# A nanobody interface on the helical face of a CEMIP domain

A tryptophan projects from a helix at one side of the binding site, offering a broad aromatic surface, while an arginine-rich helix and its flanking loops form the other side. The site belongs to a domain of human CEMIP (UniProt Q8WUJ3), and the binder is a 118-residue nanobody. All structures and binding outcomes described here are computational predictions, with no experimental measurement behind them.

Target sequence: NDFAYIEVDGKKYPSSEDGIQVVVIDGNQGRVVSHTSFRNSILQGIPWQLFNYVATIPDNSIVLMASKGRYVSRGPWTRVLEKLGADRGLKLKEQMAFVGFKGSFRPIWVTLDTEDHKAKIFQVVPIPVVKKKKL

Starting nanobody: QVQLVESGGGLVQPGGSLRLSCAASGFTFSDHDMLWVRQAPGKGPEWIAYIHDSGSTMRDDSTKGRFTISRDNAKNTLYLQMTSLKPEDTALYYCITSWSEKSYHKVRGPGTQVTVSS

This is the structural model for those sequences.
């Protein structure tokens, strides 16, 4: 099931529990530095574990997220998507996939796909991640 | 000193209204998302309403639109307007800091008691 995993440079990071999966990639070197899941019990209430996790992600990090199964698609936790570059006020559907960025700018490749039956993103990110200026 | 202090609770009859206030000090209030949480005896904490630093809000569907969160950044104050109160709204209500773009400060107040009783 394509919704159940995140793949980076050919390596799959599977998920075993309903909720969301997070993979963090260092934007300077392109290495995966973290793979973590947040089950629905964490997402429903006051999601301090998720908030703290996102707050400690180093700047210049690529942050991948994907839903697994029937996840909690509403509530305070969804604010972290906006911090990582998602548009404000976007409503999540039954499935989501997200490529985000922790840093002081918003790369053009930041993408959220959310659909009722399948959400999927394929993305190529230039390394190192740098702020692109336009003359 | 970083703190949050709630006020405005009390005893109210069913169908009544209350406005809760949460005064913030010792940190940059306008940089933080804020939320109201309640906890009734014997139950776990339950989030009620959430407000972004930008003023956008979200509410838990369980209150059915009876509670409205707002903020006044000039006064460093968070509000919860409660209407059509029911006995099941009886709980300790407290405000908590949430997401901040610049720093993460986990602060909660001691709470203010709301009791809805005939």
């Amino acid at each position: 099931n394509d919704f159940a995993y995140i793949e980076v440079d050919g390596k799959k990071y599977p998920s075993s529990e309903d909720g969301i999966q997070v993979v963090v990639i260092d934007g300077n070197q392109g290495r995966v530095v973290s793979h973590t899941s947040f089950r629905n019990s964490i997402l429903q209430g006051i999601p301090w574990q998720l908030f703290n996790y996102v707050a400690t992600i180093p700047d210049n990090s690529i942050v991948l997220m994907a839903s697994k199964g029937r996840y909690v698609s509403r509530g305070p936790w969804t604010r972290v998507l906006e911090k990582l570059g998602a548009d404000r006020g976007l409503k999540l559907k039954e499935q989501m996939a997200f490529v985000g960025f922790k840093g002081s700018f918003r790369p053009i490749w930041v993408t959220l796909d959310t659909e009722d039956h399948k959400a999927k993103i394929f993305q190529v990110v230039p390394i190192p991640v740098v702020k692109k200026k336009k003359l | 000193q970083v703190q949050l202090v709630e006020s405005g609770g009390g005893l109210v009859q069913p169908g009544g209204s209350l406005r809760l206030s949460c005064a913030a000090s010792g940190f940059t209030f306008s940089d933080h998302d804020m939320l109201w949480v309640r906890q009734a005896p014997g139950k776990g904490p339950e989030w009620i309403a959430y407000i972004h630093d930008s003023g956008s809000t979200m509410r838990d569907d369980s209150t059915k639109g009876r509670f409205t969160i707002s903020r006044d950044n000039a006064k460093n104050t968070l509000y919860l307007q409660m209407t059509s109160l029911k006995p099941e709204d009886t709980a300790l209500y407290y405000c908590i800091t949430s997401w901040s773009e610049k720093s993460y400060h986990k602060v909660r107040g001691p709470g203010t008691q709301v009791t809805v009783s005939s």

Residues are numbered sequentially along each chain, without an antibody numbering scheme. In the starting model, target Trp48 lies against Ile96, Tyr104 and Lys106 of the binder's CDR3, and target Arg79 forms salt bridges with binder Asp33 and Asp53. Each design is built on, and compared with, the best one so far, called the template.

## CDR3 beside Phe51 and CDR2 beside Arg79

The first design carries S98A in CDR3 and is predicted to bind about as well as the starting nanobody. Serine only grazes target Phe51, whereas alanine rests its methyl group against the ring. This nonpolar pairing brings no net benefit amid other shifts, including the separation of binder Tyr104 from target Trp48, and the template stands.

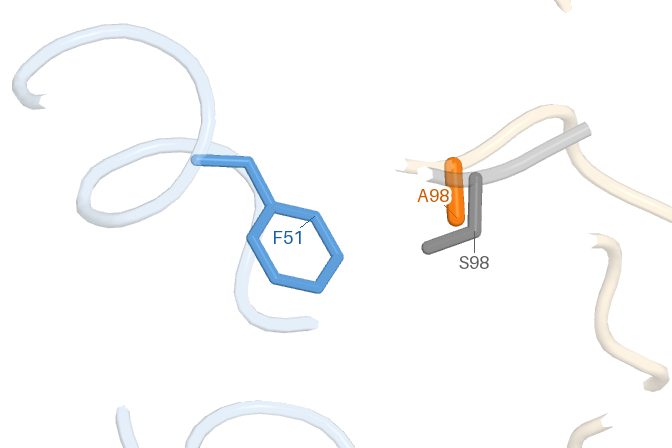
S98A beside target Phe51, with the old side chain in gray, the new one in orange and the target in blue. These views use one predicted model apiece and draw its polar contacts as dashes; the discussion ignores those that don't recur across predictions.

With S98F at the same position, the modelled interface deteriorates. Two phenyl rings could in principle stack, but the nanobody can no longer be placed reliably on the target. The space beside target Phe51 may be too small for a bulky side chain, and serine stays.

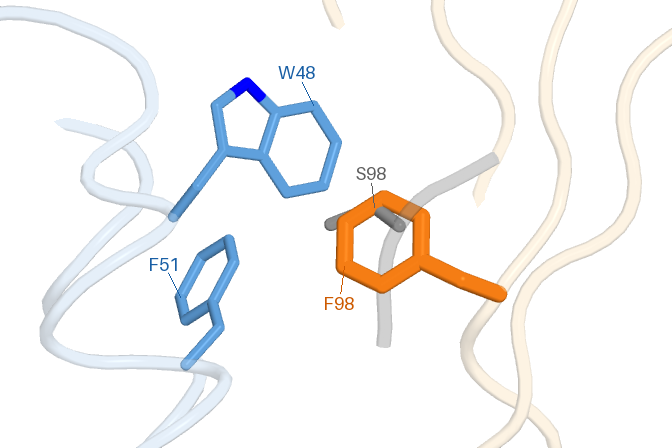
S98F with target Trp48 and Phe51.

The CDR2 replacement D53V is predicted to be tolerated, without gain. Valine gives up the salt bridge to target Arg79 and scarcely reaches that residue. The arginine keeps binder Asp33 as a partner and acquires a hydrogen bond from binder His52, which may make up the difference. The replacement is not retained.

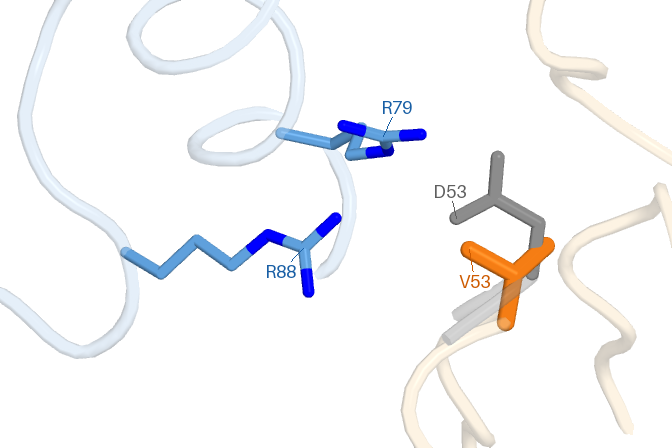
D53V with target Arg79 and Arg88.

Back in CDR3, the S98G design is predicted to bind more tightly and becomes the template. Glycine has no more contact with target Phe51 than serine does, so the gains appear elsewhere: binder Tyr50 meets Phe51, binder Trp99 reaches target Ala55, and binder His52 hydrogen-bonds to target Arg79. Since alanine is neutral and phenylalanine harmful, the loop plausibly benefits from the extra room or backbone freedom that glycine gives.

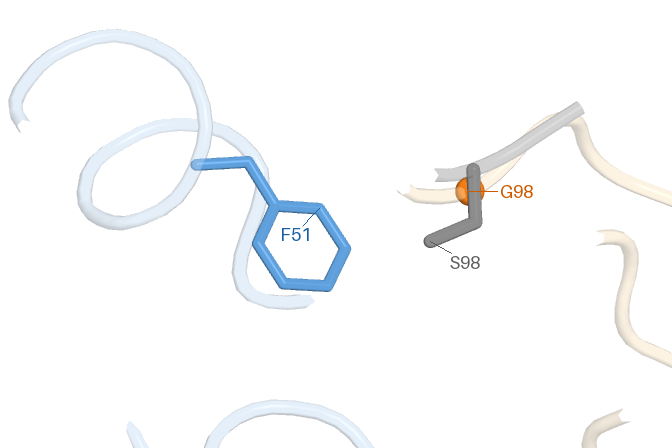
S98G beside target Phe51.

## CDR2 along Arg79, Glu82 and Arg88

H52W in CDR2 leaves predicted binding about level. Histidine engages only target Arg79, while the larger indole lies across Arg79, Glu82 and Arg88 and hydrogen-bonds to Glu82. However, Arg79 loses both the histidine's hydrogen bond and its salt bridge to binder Asp53, perhaps cancelling the benefit of wider coverage. The template is unchanged.

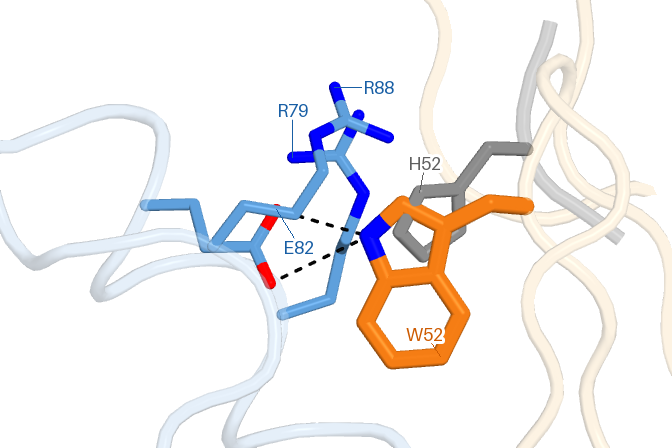
H52W among target Arg79, Glu82 and Arg88.

When H52Y is combined with I96A in CDR3, the modelled interface improves greatly, and both replacements enter the template. Tyrosine spans target Arg79, Glu82 and Arg88 and moves the hydrogen bond from Arg79 to Glu82, while binder Asp53 again loses its salt bridge. An aromatic ring suits the flat ends of arginines, and a hydroxyl suits a carboxylate. At position 96, isoleucine touches target Ile46 and Trp48, but alanine touches only Ile46, possibly easing crowding near the tryptophan. Neither replacement can be credited alone, especially as Trp52 makes similar contacts without benefit.

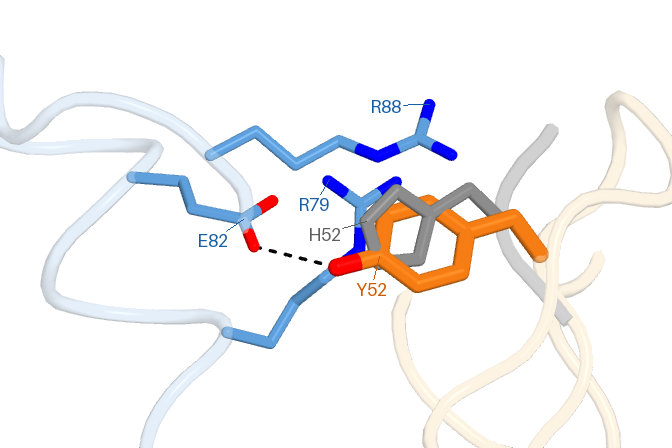
H52Y among target Arg79, Glu82 and Arg88.

The CDR2 pair S56E and M58N makes no appreciable difference to predicted binding. Glutamate turns serine's marginal contact with target Arg88 into a salt bridge. Asparagine gives up methionine's packing against target Gly75 and Pro76 and merely brushes Arg74, Gly75 and Thr78. An electrostatic gain may offset a nonpolar loss, and neither replacement is carried forward.

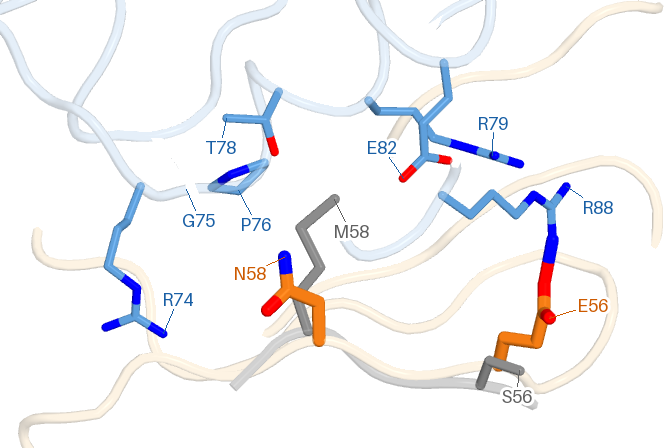
S56E and M58N with target Arg74, Gly75, Pro76, Thr78, Arg79, Glu82 and Arg88.

## The meeting of the three CDRs at Arg79

Together, D33Q in CDR1 and W99E in CDR3 are predicted to be severely damaging. In the template, Asp33 pairs with target Arg79, and Trp99 lies against target Phe51, Val54, Ala55, Arg79, Val80 and Lys83. Glutamine removes a complementary charge, and glutamate offers a carboxylate to a largely nonpolar patch. Either could be responsible, but no dependable bound arrangement emerges, and the design is set aside.

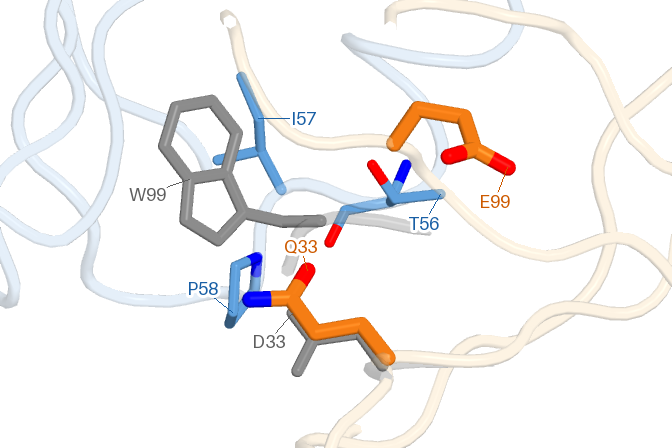
D33Q and W99E, with the old binder laid onto the new pose and target Thr56, Ile57 and Pro58 drawn.

A design with Y52H and G98N is predicted to bind far more weakly and is also dropped. It removes the tyrosine that reaches target Glu82 and Arg88 and puts a side chain back beside target Phe51. The complex is too uncertain for new contacts to be read. Histidine is accommodated in earlier templates, so crowding by asparagine may contribute, although the effects are not separated.

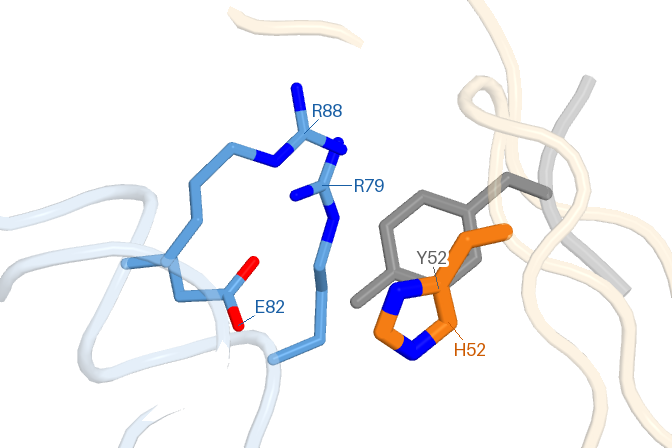
Y52H with target Arg79, Glu82 and Arg88.

Pairing D33S with Y52H makes the modelled interface deteriorate sharply, and the template stays. Serine cannot reproduce aspartate's salt bridge to target Arg79, and histidine lacks the hydroxyl that tyrosine offers Glu82. Again, no trustworthy docking results. Weakening both holds on one helix is a reasonable explanation, though the share of each is unknown.

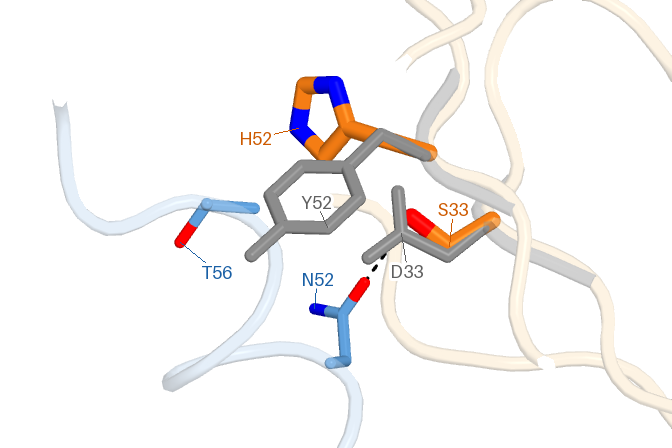
D33S and Y52H, with the old binder laid onto the new pose and target Asn52 and Thr56 drawn.

## The Arg88 edge and CDR3 around Trp48

The combination of S56D in CDR2 and K106D in CDR3 is predicted to be advantageous, and it becomes the template. Asp56 forms a salt bridge with target Arg88, which serine hardly reaches. Asp106 keeps lysine's contact with target Trp48 and adds a hydrogen bond to target Asn52, whose amide is a natural donor to a carboxylate. Binder Tyr50 also returns to target Arg79. Either replacement, or both, could account for the gain.

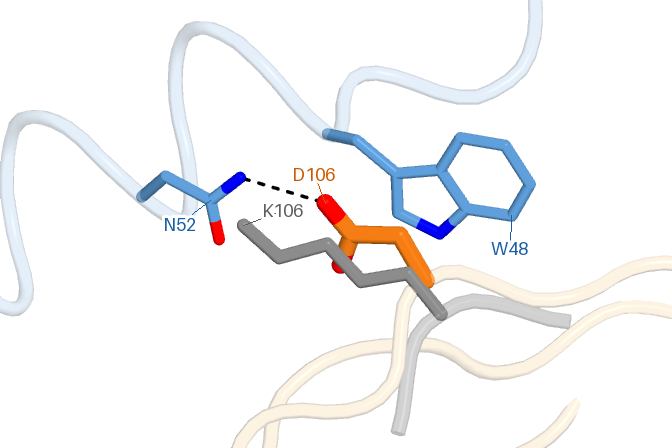
K106D beside target Trp48 and Asn52.

With D106A, the nanobody is predicted to bind more weakly. Alanine still touches target Trp48 but cannot hydrogen-bond to Asn52, and binder Tyr50 slips away from target Arg79. This single replacement suggests that the aspartate contributes more than the mere absence of lysine, and Asp106 is kept.

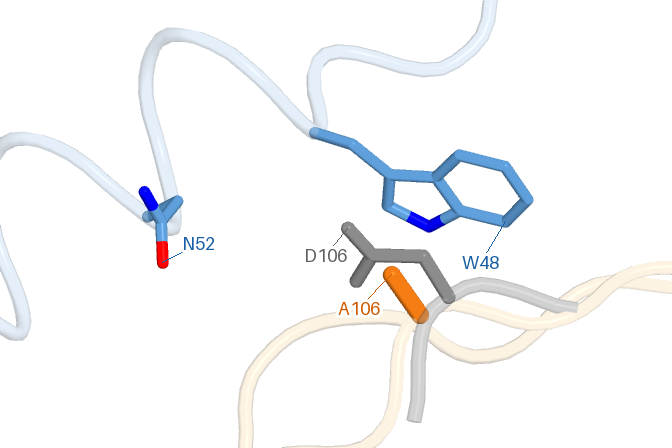
D106A beside target Trp48 and Asn52.

The neighbouring CDR3 replacement V107Y is predicted to be tolerated but offers no advantage. Valine and tyrosine alike lie at the fringe of target Trp48, so the larger ring finds little to engage. Elsewhere, binder Tyr104 gains a hydrogen bond to the backbone of target Ala55, while some packing on target Ile46, Pro76 and Arg79 is lost. Valine remains.

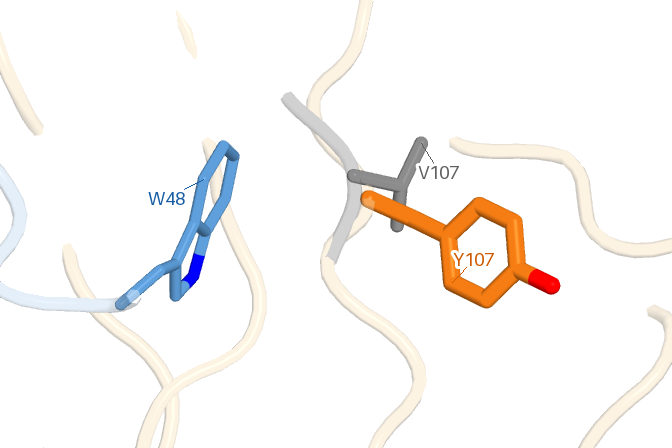
V107Y near target Trp48.

At the base of CDR3, A96Y is predicted to be damaging and is not adopted. Tyrosine extends alanine's contact with target Ile46 to include Trp48. Although new contacts appear elsewhere, the backbone of binder Thr97 loses its hydrogen bond to Trp48, and binder Tyr104 leaves target Asn52. Bulk here probably disturbs how the loop sits around the tryptophan.

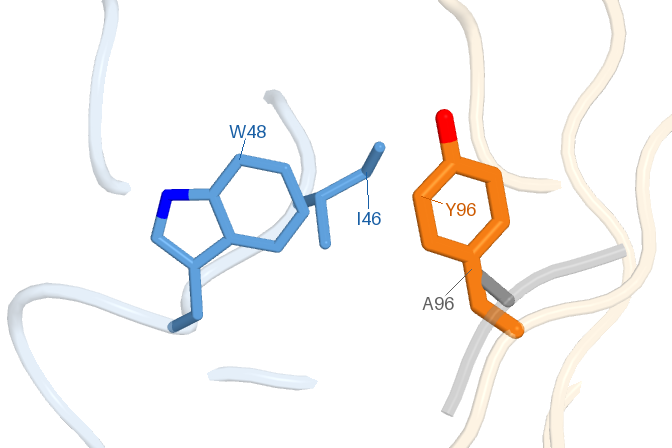
A96Y with target Ile46 and Trp48.

## The interface as a whole

The best design of the series carries H52Y, S56D, I96A, S98G and K106D. It is predicted to bind far more tightly than the starting nanobody, and its interface is modelled with moderate confidence.

Final nanobody: QVQLVESGGGLVQPGGSLRLSCAASGFTFSDHDMLWVRQAPGKGPEWIAYIYDSGDTMRDDSTKGRFTISRDNAKNTLYLQMTSLKPEDTALYYCATGWSEKSYHDVRGPGTQVTVSS

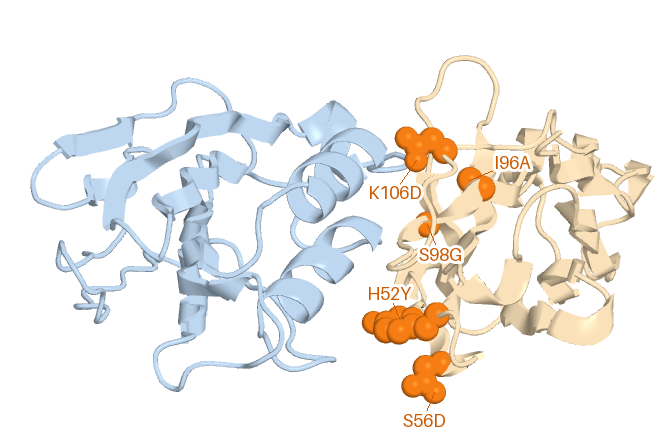
The final complex, with the target in pale blue, the binder in pale orange and the side chains that differ from the start as orange spheres.

On the basic side of the site, the predictions favor acidic partners supported by aromatic rings. Binder Asp33, Asp56, Asp61 and Glu101 pair with target Arg79, Arg88, Arg74 and Lys83, respectively. Binder Tyr52 covers target Arg79, Glu82 and Arg88, and binder Trp99 bridges the two helices. Binder Leu35, Val37, Trp47, Tyr50 and Met58 provide nonpolar cover around target Ile46 and Pro76, although most of these contacts are not tested individually.

Near target Trp48 and Phe51, the predictions favor small residues in CDR3: alanine at 96, glycine at 98 and an aspartate at 106 that accepts a hydrogen bond from target Asn52. Binder positions 53 and 107 appear permissive. The changes to avoid, as modelled, are bulk at 96 or 98, loss of the acceptor at 106, and removal of Asp33 together with either Tyr52 or Trp99.